# Side-chain swaps in a minibinder against aldoketomutase

A glutamate set among hydrophobic side chains distinguished the site studied on aldoketomutase from Pseudomonadota. A 90-residue minibinder faced this site mainly through two helices. All structures were computed, and every statement about binding is a prediction drawn from a modeled interface, not a measurement.

Target sequence: MSIRIAHANYRIREVQPTVDFWRQLGLEVVGNLQIADGYCLLYLGASGDDQTTIELAYRETPGESYDFSPGAGHIALAVGNLDELVGKLESNGVPVSIAPFNPVPGNSLRVAFVIDPNGMKVELIEGTFPTPRDPLPDMLR

Starting binder: GLTKEEEKQKFINGALKVLAKVAKQPNSEKKLQLVLYKIFIEAFEDYMPPDSEEVKEFVDKINEKIKEKYKLTVEVKDGSVNIDLEKVKQ

In silico complex, binder last:
């Protein structure tokens, strides 16, 4: 079993200027996921890398308290055995901030969040994150 | 600007609209699961404790939107959350 970086997530104010920046570095929009009205996640990937992305969180009308600082984001890892890894981390004193999402038999996405010594949120995803490949949502047109 | 509580209600209502839309799509189970898990991550980080009655209320609202094709159950125990999405048998 190998651990892989699945994505780095952060919050953005404007879609097109951010996408334009990353395209200059060789990343393209490869998909999106709308999770609420006026709120979507955009996935940027490099050519030839179908697994690792940057996950951009966009809200059309963010509230006054919405935190755009880089520290509000997270880093996600794909792992092989979530329960074993979380158990080991807990035994070593690592905080678990979100308990595992427990999937149905035969079809599962399991995730937990832990906190590094600096307060960085780390998402642990059991298996391969199924990056959305849908067209851009209507809210971005 | 929106207060924290107004932001929360906007997120909840907007999530319910998206879940209703996705659940009606053909072959929607995998997409619905992914949307749900991102919605709950957001909710648990910003809006409602995992072991709260508010989570149960939210699950009830979600089920009202998806019940023709799916059933969502959420069990919260000692801070752990177990989420289960099943297709409704015809």
């Amino acid at each position: 079993m190998s651990i892989r970086i699945a994505h780095a997530n952060y919050r953005i104010r404007e879609v097109q200027p951010t996408v334009d920046f990353w395209r200059q570095l060789g990343l393209e929009v490869v998909g999106n996921l709308q999770i609420a009205d006026g709120y979507c996640l955009l996935y940027l990937g490099a050519s030839g890398d179908d697994q690792t992305t940057i996950e951009l969180a966009y809200r059309e009308t963010p509230g006054e308290s919405y935190d755009f600082s880089p520290g509000a984001g997270h880093i996600a890892l794909a792992v092989g055995n979530l329960d074993e890894l979380v158990g080991k981390l807990e035994s070593n004193g690592v905080p678990v901030s979100i308990a595992p999402f427990n999937p149905v038999p035969g079809n599962s996405l399991r995730v937990a969040f832990v906190i590094d010594p600096n307060g960085m949120k780390v998402e642990l995803i059991e298996g391969t994150f199924p990056t959305p490949r849908d067209p851009l949502p209507d809210m971005l047109r | 600007g929106l207060t924290k509580e107004e932001e929360k209600q906007k997120f909840i209502n907007g999530a319910l609209k998206v879940l209703a839309k996705v659940a009606k799509q053909p072959n929607s189970e995998k997409k619905l699961q992914l949307v749900l898990y991102k919605i709950f991550i957001e909710a648990f980080e910003d809006y409602m404790p995992p072991d709260s009655e508010e989570v149960k209320e939210f699950v009830d609202k979600i089920n009202e939107k998806i019940k023709e094709k799916y059933k969502l159950t959420v069990e919260v125990k000692d801070g752990s959350v177990n989420i289960d999405l099943e297709k409704v048998k015809q």

Each design introduced swaps into the baseline, meaning the best binder up to that point.

## 1. G1H, A15M, V18L and G79W

In the binder's first helix, Val18 rested on target Gln34, Ile35 and Ala36. Nearby Ala15 and the loop residues Gly1 and Gly79 only grazed the target. The calculation strongly disfavored this design.

Leu18 kept the same partners, Met15 met target Ala36, His1 hydrogen-bonded to target Glu64, and Trp79 made little contact. Binder Glu7 and Glu42 both lost their salt bridges to target Arg59. Added bulk may have unsettled the helix, although no swap was isolated.

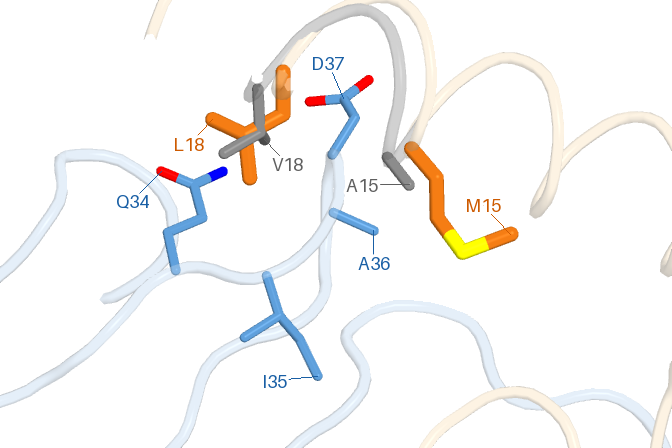
V18L and A15M beside target Gln34 to Asp37, with old side chains in gray, new ones in orange and target residues in blue. Throughout, dashed lines are the polar contacts of just the one model drawn; only those that persist from model to model count as bonds in the text.

## 2. K4E

Binder Lys4, early in the first helix, brushed target Ser65. Predicted binding was essentially unchanged, and the swap was not kept. Glu4 found no steady partner, suggesting that charge mattered little at this peripheral position.

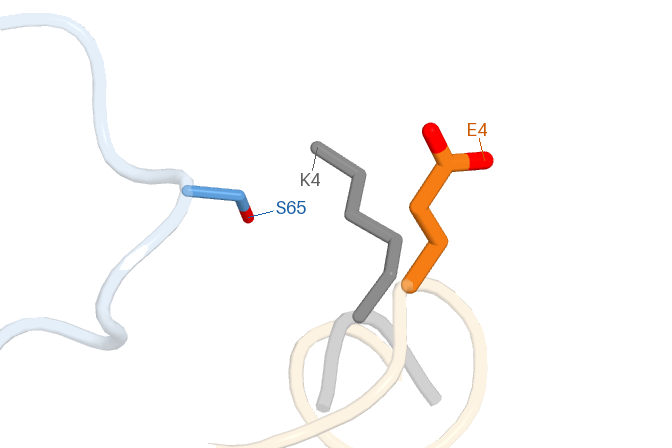
K4E near target Ser65.

## 3. K4H, E7K, F11W and I39P

Along the first helix, Lys4 brushed target Ser65, Glu7 engaged target Arg59, Gly63 and Ser65, and Phe11 lay on target Ala36 and Tyr39. Ile39, in the second helix, touched target Ile35. By the model, this design was far less likely to bind.

It could not be placed reliably on the target, so its contacts were unknown. Lys7 might have repelled target Arg59, and proline, which lacks a backbone amide hydrogen, might have disrupted the second helix.

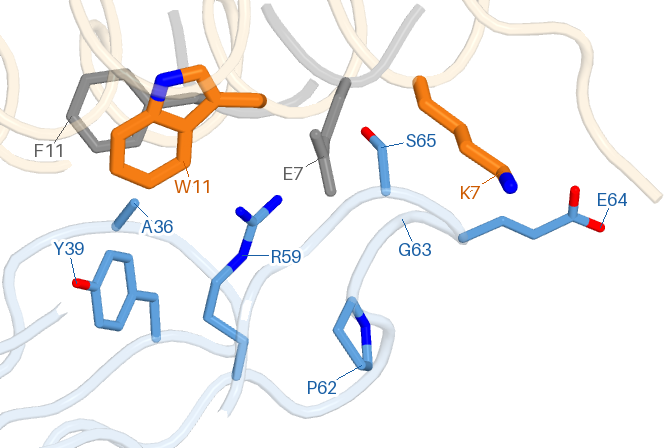
E7K and F11W with target Ala36, Tyr39, Arg59 and Ser65.

## 4. L2F, A15R, Y37F and D46P

Binder Leu2 and Ala15 made only glancing contacts. In the second helix, Tyr37 sat among target Phe101, Leu109, Val111 and Phe129 and hydrogen-bonded to target Glu123, while Asp46 paired with target Arg11. The result was a large predicted loss.

Arg15 approached the like charge of target Arg59, Pro46 gave up the salt bridge, and Phe2 had no steady partner. Phe37 retained hydrophobic packing, but binder Glu7, Lys10 and Phe11 lost contacts. Charge repulsion and a helical proline were both plausible causes.

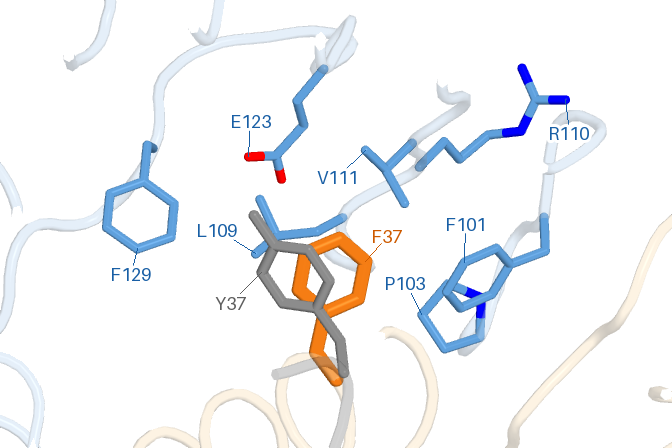
Y37F among target Phe101, Pro103, Leu109, Val111 and Glu123.

## 5. Y37F

This swap alone removed the hydroxyl through which binder Tyr37 bonded to target Glu123. The calculation showed no clear preference, and tyrosine stayed. Phe37 nestled against target Pro103, Val104, Leu109, Val111 and Phe129. Ring packing apparently sufficed here, which pointed to the other swaps as the source of the loss in design 4.

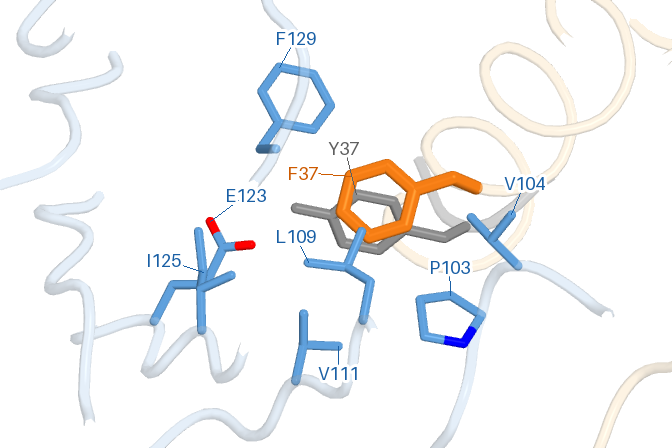
Y37F with target Pro103, Val104, Leu109, Val111, Glu123 and Phe129.

## 6. V18Y, I41S, V81I and D84T

Val18 covered target Gln34 to Ala36, and Ile41, in the second helix, touched target Phe113. Val81 and Asp84, in the binder's second strand, skimmed the target. The design was about as likely to bind as the baseline, by the model, and was set aside.

Tyr18 kept the valine's partners, while Ser41 and Thr84 made little contact. Ile81 met target Ala99 and Phe101 and formed a backbone hydrogen bond with target Pro100. Gains along the strand may have offset the packing lost at position 41.

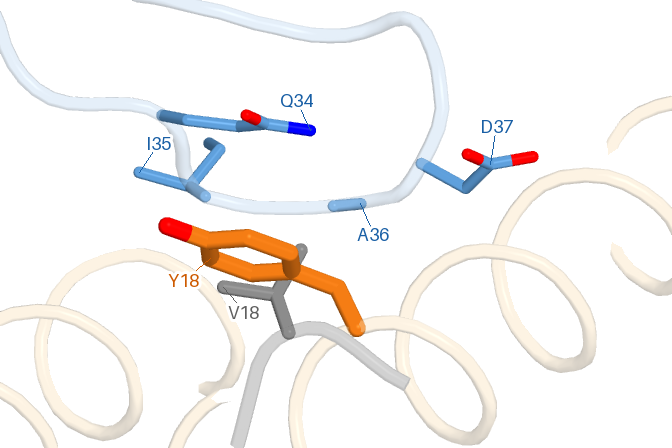
V18Y beside target Gln34, Ile35, Ala36 and Asp37.

## 7. K10R, K38R, I41K and L85V

Binder Lys38 reached past target Leu33, Ile35, Leu41 and Phe129 to pair with Glu55, the glutamate marking the site. Binder Lys10 hydrogen-bonded to target Thr61, Ile41 touched target Phe113, and Leu85 grazed target Val104. Together, the swaps were predicted to destabilize the complex.

Both arginines preserved the polar contacts and Val85 remained marginal, but Arg38 and neighboring binder Tyr37 lost some packing. Lys41 placed a charge against target Phe113, where shedding its surrounding water may have been costly.

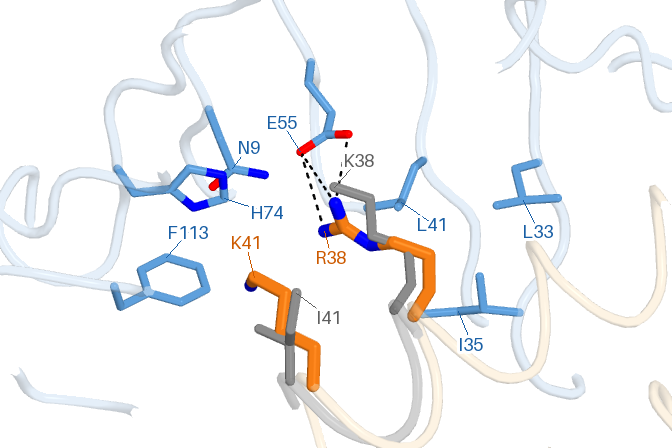
K38R and I41K with target Leu33, Ile35, Leu41, Glu55 and Phe113.

## 8. E7L, F11P, D46E and V81I

Binder Glu7 and Asp46 paired with target Arg59 and Arg11, respectively. Phe11 lay on target Ala36 and Tyr39, and Val81 skimmed the target's Phe101 loop. The calculation disfavored the combination.

The binder shifted, with Leu7 and Pro11 largely disengaged and Ile81 making only light contact. Glu46 bridged to target Arg11 and Arg59, but damage to the first helix probably outweighed any benefit.

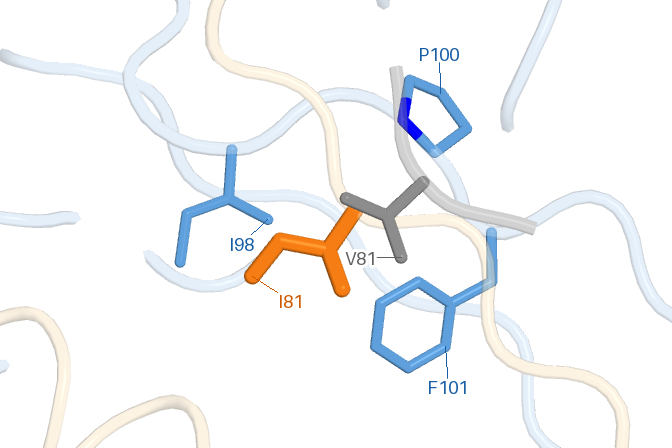
V81I near target Ile98, Pro100 and Phe101.

## 9. E42N

In the second helix, Glu42 hydrogen-bonded to target Tyr39 and formed a salt bridge with target Arg59. Neither a gain nor a loss was predicted, so the baseline stood. Asn42 kept the tyrosine contacts without the charge, suggesting that this salt bridge was individually dispensable.

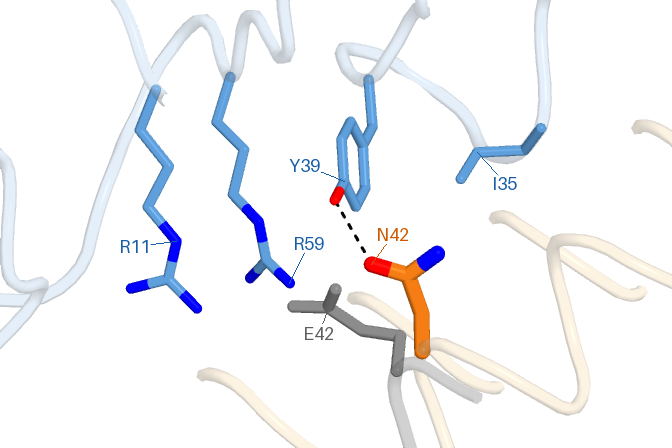
E42N with target Tyr39 and Arg59.

## 10. K21H

Lys21, in the binder's first helix, had no persistent target partner. The swap was neutral in the calculation and was dropped. His21 was equally unengaged, as expected of a position at the rim of the interface.

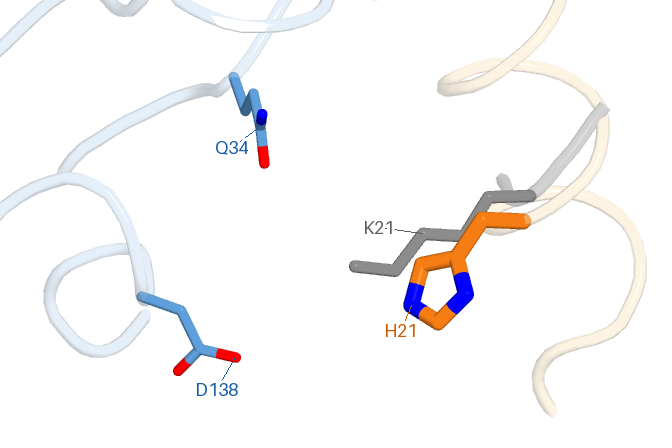
K21H with target Gln34 and Asp138.

## 11. I83F

Ile83, in the binder's second strand, leaned on target Phe101. Its replacement was predicted to stabilize the complex, and this design became the baseline.

Phe83 touched both Phe101 and Pro105 of the target. Binder Gln33 gained a hydrogen bond to that proline's backbone, binder Leu72 settled against the same residue, and binder Ile41 reached target Phe101. Aromatic rings pack well against proline, and the larger side chain probably helped seat this whole target loop.

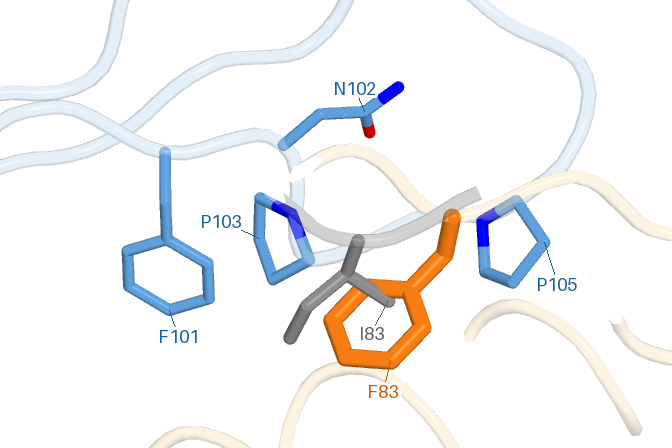
I83F beside target Phe101, Asn102, Pro103 and Pro105.

## 12. L34Q

In the new baseline, Leu34 of the second helix contacted target Leu33 and Pro130. Modeled binding stayed about level, and leucine was retained. Binder Gln34 lay against target Leu33 and Phe129, so its methylene groups may have supplied enough nonpolar surface.

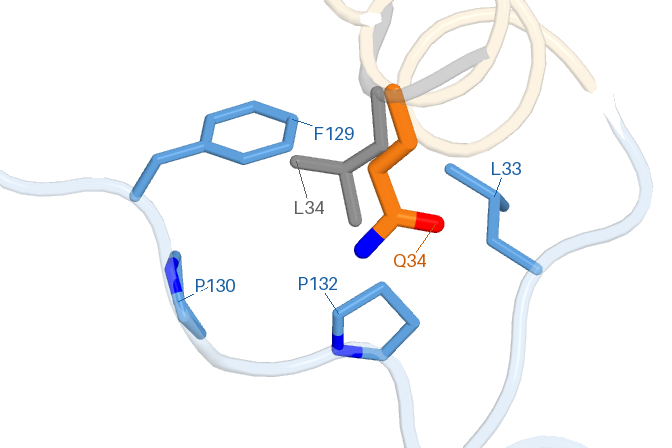
L34Q with target Leu33, Phe129, Pro130 and Pro132.

## 13. K21R

Binder Lys21 now formed a salt bridge with target Asp138. The calculation did not separate this design from the baseline, which remained in place. Arg21 instead hydrogen-bonded to target Gln34, apparently trading one minor rim contact for another.

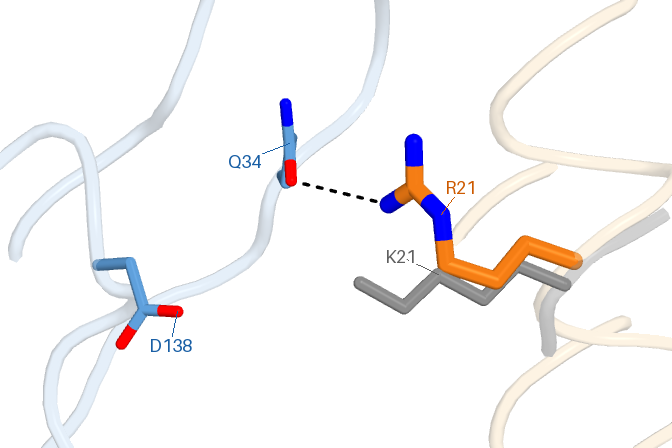
K21R near target Gln34 and Asp138.

## 14. A15S

Binder Ala15 lightly touched target Ile35, Ala36 and Asp37. The swap made no appreciable difference to predicted binding and was not adopted. Ser15 had the same faint contacts, consistent with a position that accommodated small side chains.

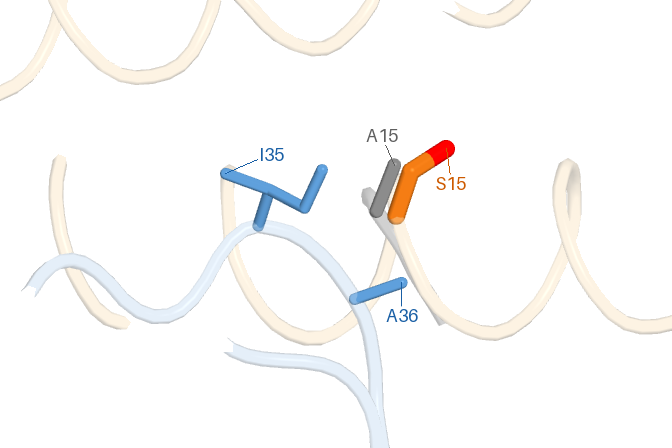
A15S beside target Ile35 and Ala36.

## 15. K38R

Binder Lys38 still crossed the hydrophobic patch to target Glu55. By the model, binding was about equally likely with arginine, and lysine stayed. Arg38 preserved the salt bridge and the packing on target Leu33, Ile35 and Leu41, though not Phe129. Either long cationic side chain seemed to suit, so this swap alone was unlikely to explain design 7.

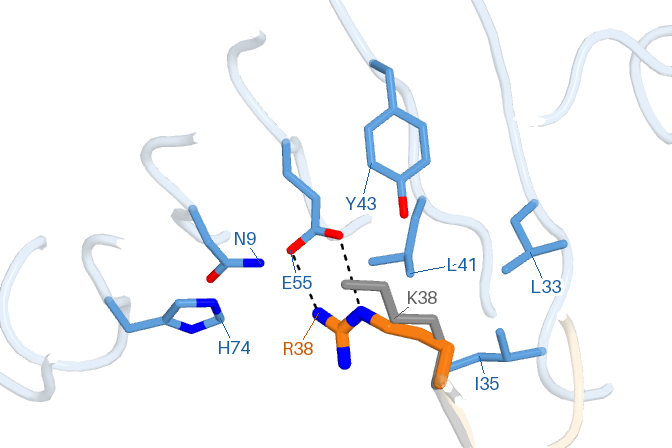
K38R among target Leu33, Ile35, Leu41 and Glu55.

## 16. K17R, L34Q, D46E and V76I

Lys17, in the first helix, paired with target Asp37, and Leu34 touched target Leu33 and Pro130. Asp46 by now scarcely reached target Arg11, while Val76, in the first strand, had no steady target contact. The calculation favored this design, and all four swaps entered the baseline.

Arg17 added packing to its salt bridge, and Glu46 paired with both Arg11 and Lys121 of the target. Binder Gln34 met target Leu33 and Phe129, and Ile76 remained unengaged. Since L34Q alone had been neutral, the longer charged side chains were the likeliest contributors, though neither was tested separately.

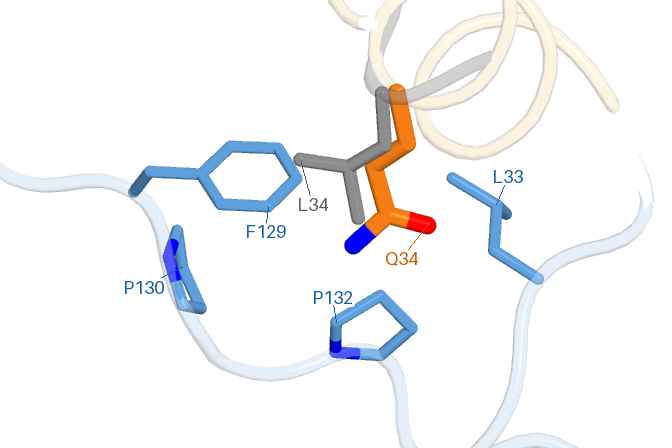
L34Q beside target Leu33, Phe129, Pro130 and Pro132.

## 17. A15R, I41V, F44Y and L72R

Binder Ala15 remained in light contact. In the second helix, Ile41 touched target Phe101, Pro103 and Phe113, and Phe44 covered target Ile98 and Phe101. Leu72, in the first strand, lay on target Pro105. These swaps were predicted to destabilize the complex severely.

Tyr44 kept its partners, but Val41 retained only target Phe113, and Arg72 left the proline. Arg15 again approached target Arg59, and binder Lys10 lost its hydrogen bonds to target Thr61. Repulsion and thinner hydrophobic packing may both have contributed.

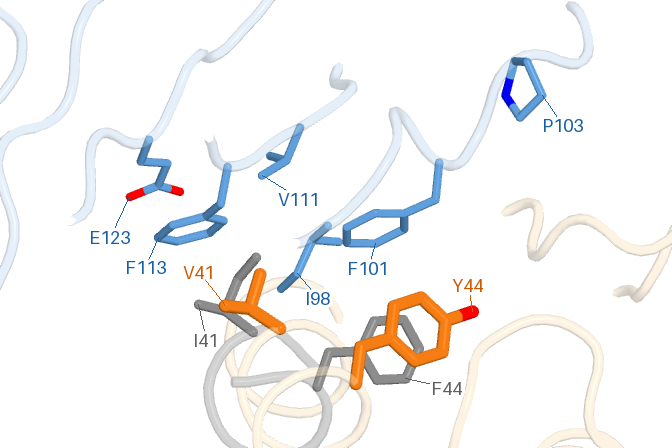
I41V and F44Y with target Ile98, Phe101, Pro103 and Phe113.

## The resulting binder and the target's preferences

Design 16 was the best predicted binder, differing from the start by K17R, L34Q, D46E, V76I and I83F.

Final sequence: GLTKEEEKQKFINGALRVLAKVAKQPNSEKKLQQVLYKIFIEAFEEYMPPDSEEVKEFVDKINEKIKEKYKLTVEIKDGSVNFDLEKVKQ

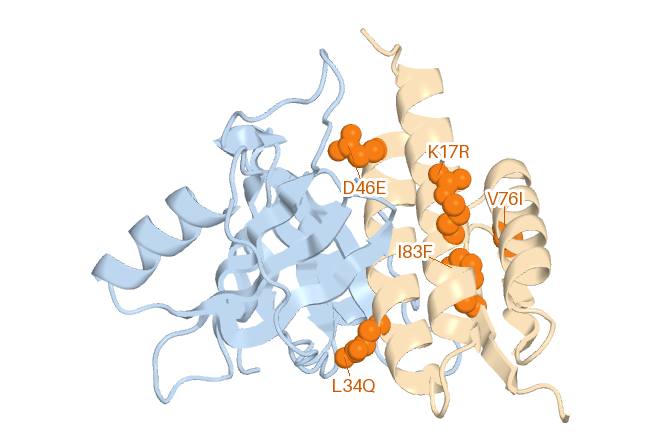
The final complex, with the target in pale blue, the binder in pale orange and side chains that differ from the start as orange spheres.

The predictions favored a second helix with an aromatic ring at position 37, a long cation at 38 for target Glu55, and hydrophobic residues at 41 and 44, although Ser41 was tolerated in one combination. Phenylalanine at binder position 83, against target Phe101 and Pro105, gave the only predicted gain traceable to a single swap. Around this core, the preferred model paired binder Arg17 with target Asp37, and binder Glu45 and Glu46 with the target's Arg11–Lys121 patch. Binder Lys10, Phe11 and Val18 held the first helix against the target.

Binder positions 4, 21, 34 and 42 tolerated the single swaps tried. The calculation disfavored designs containing helical prolines, a bulky or cationic residue at 15, a replacement for Glu7, or positive charge at 41 or 72. Each of these features appeared only alongside other swaps, so their individual costs remained uncertain.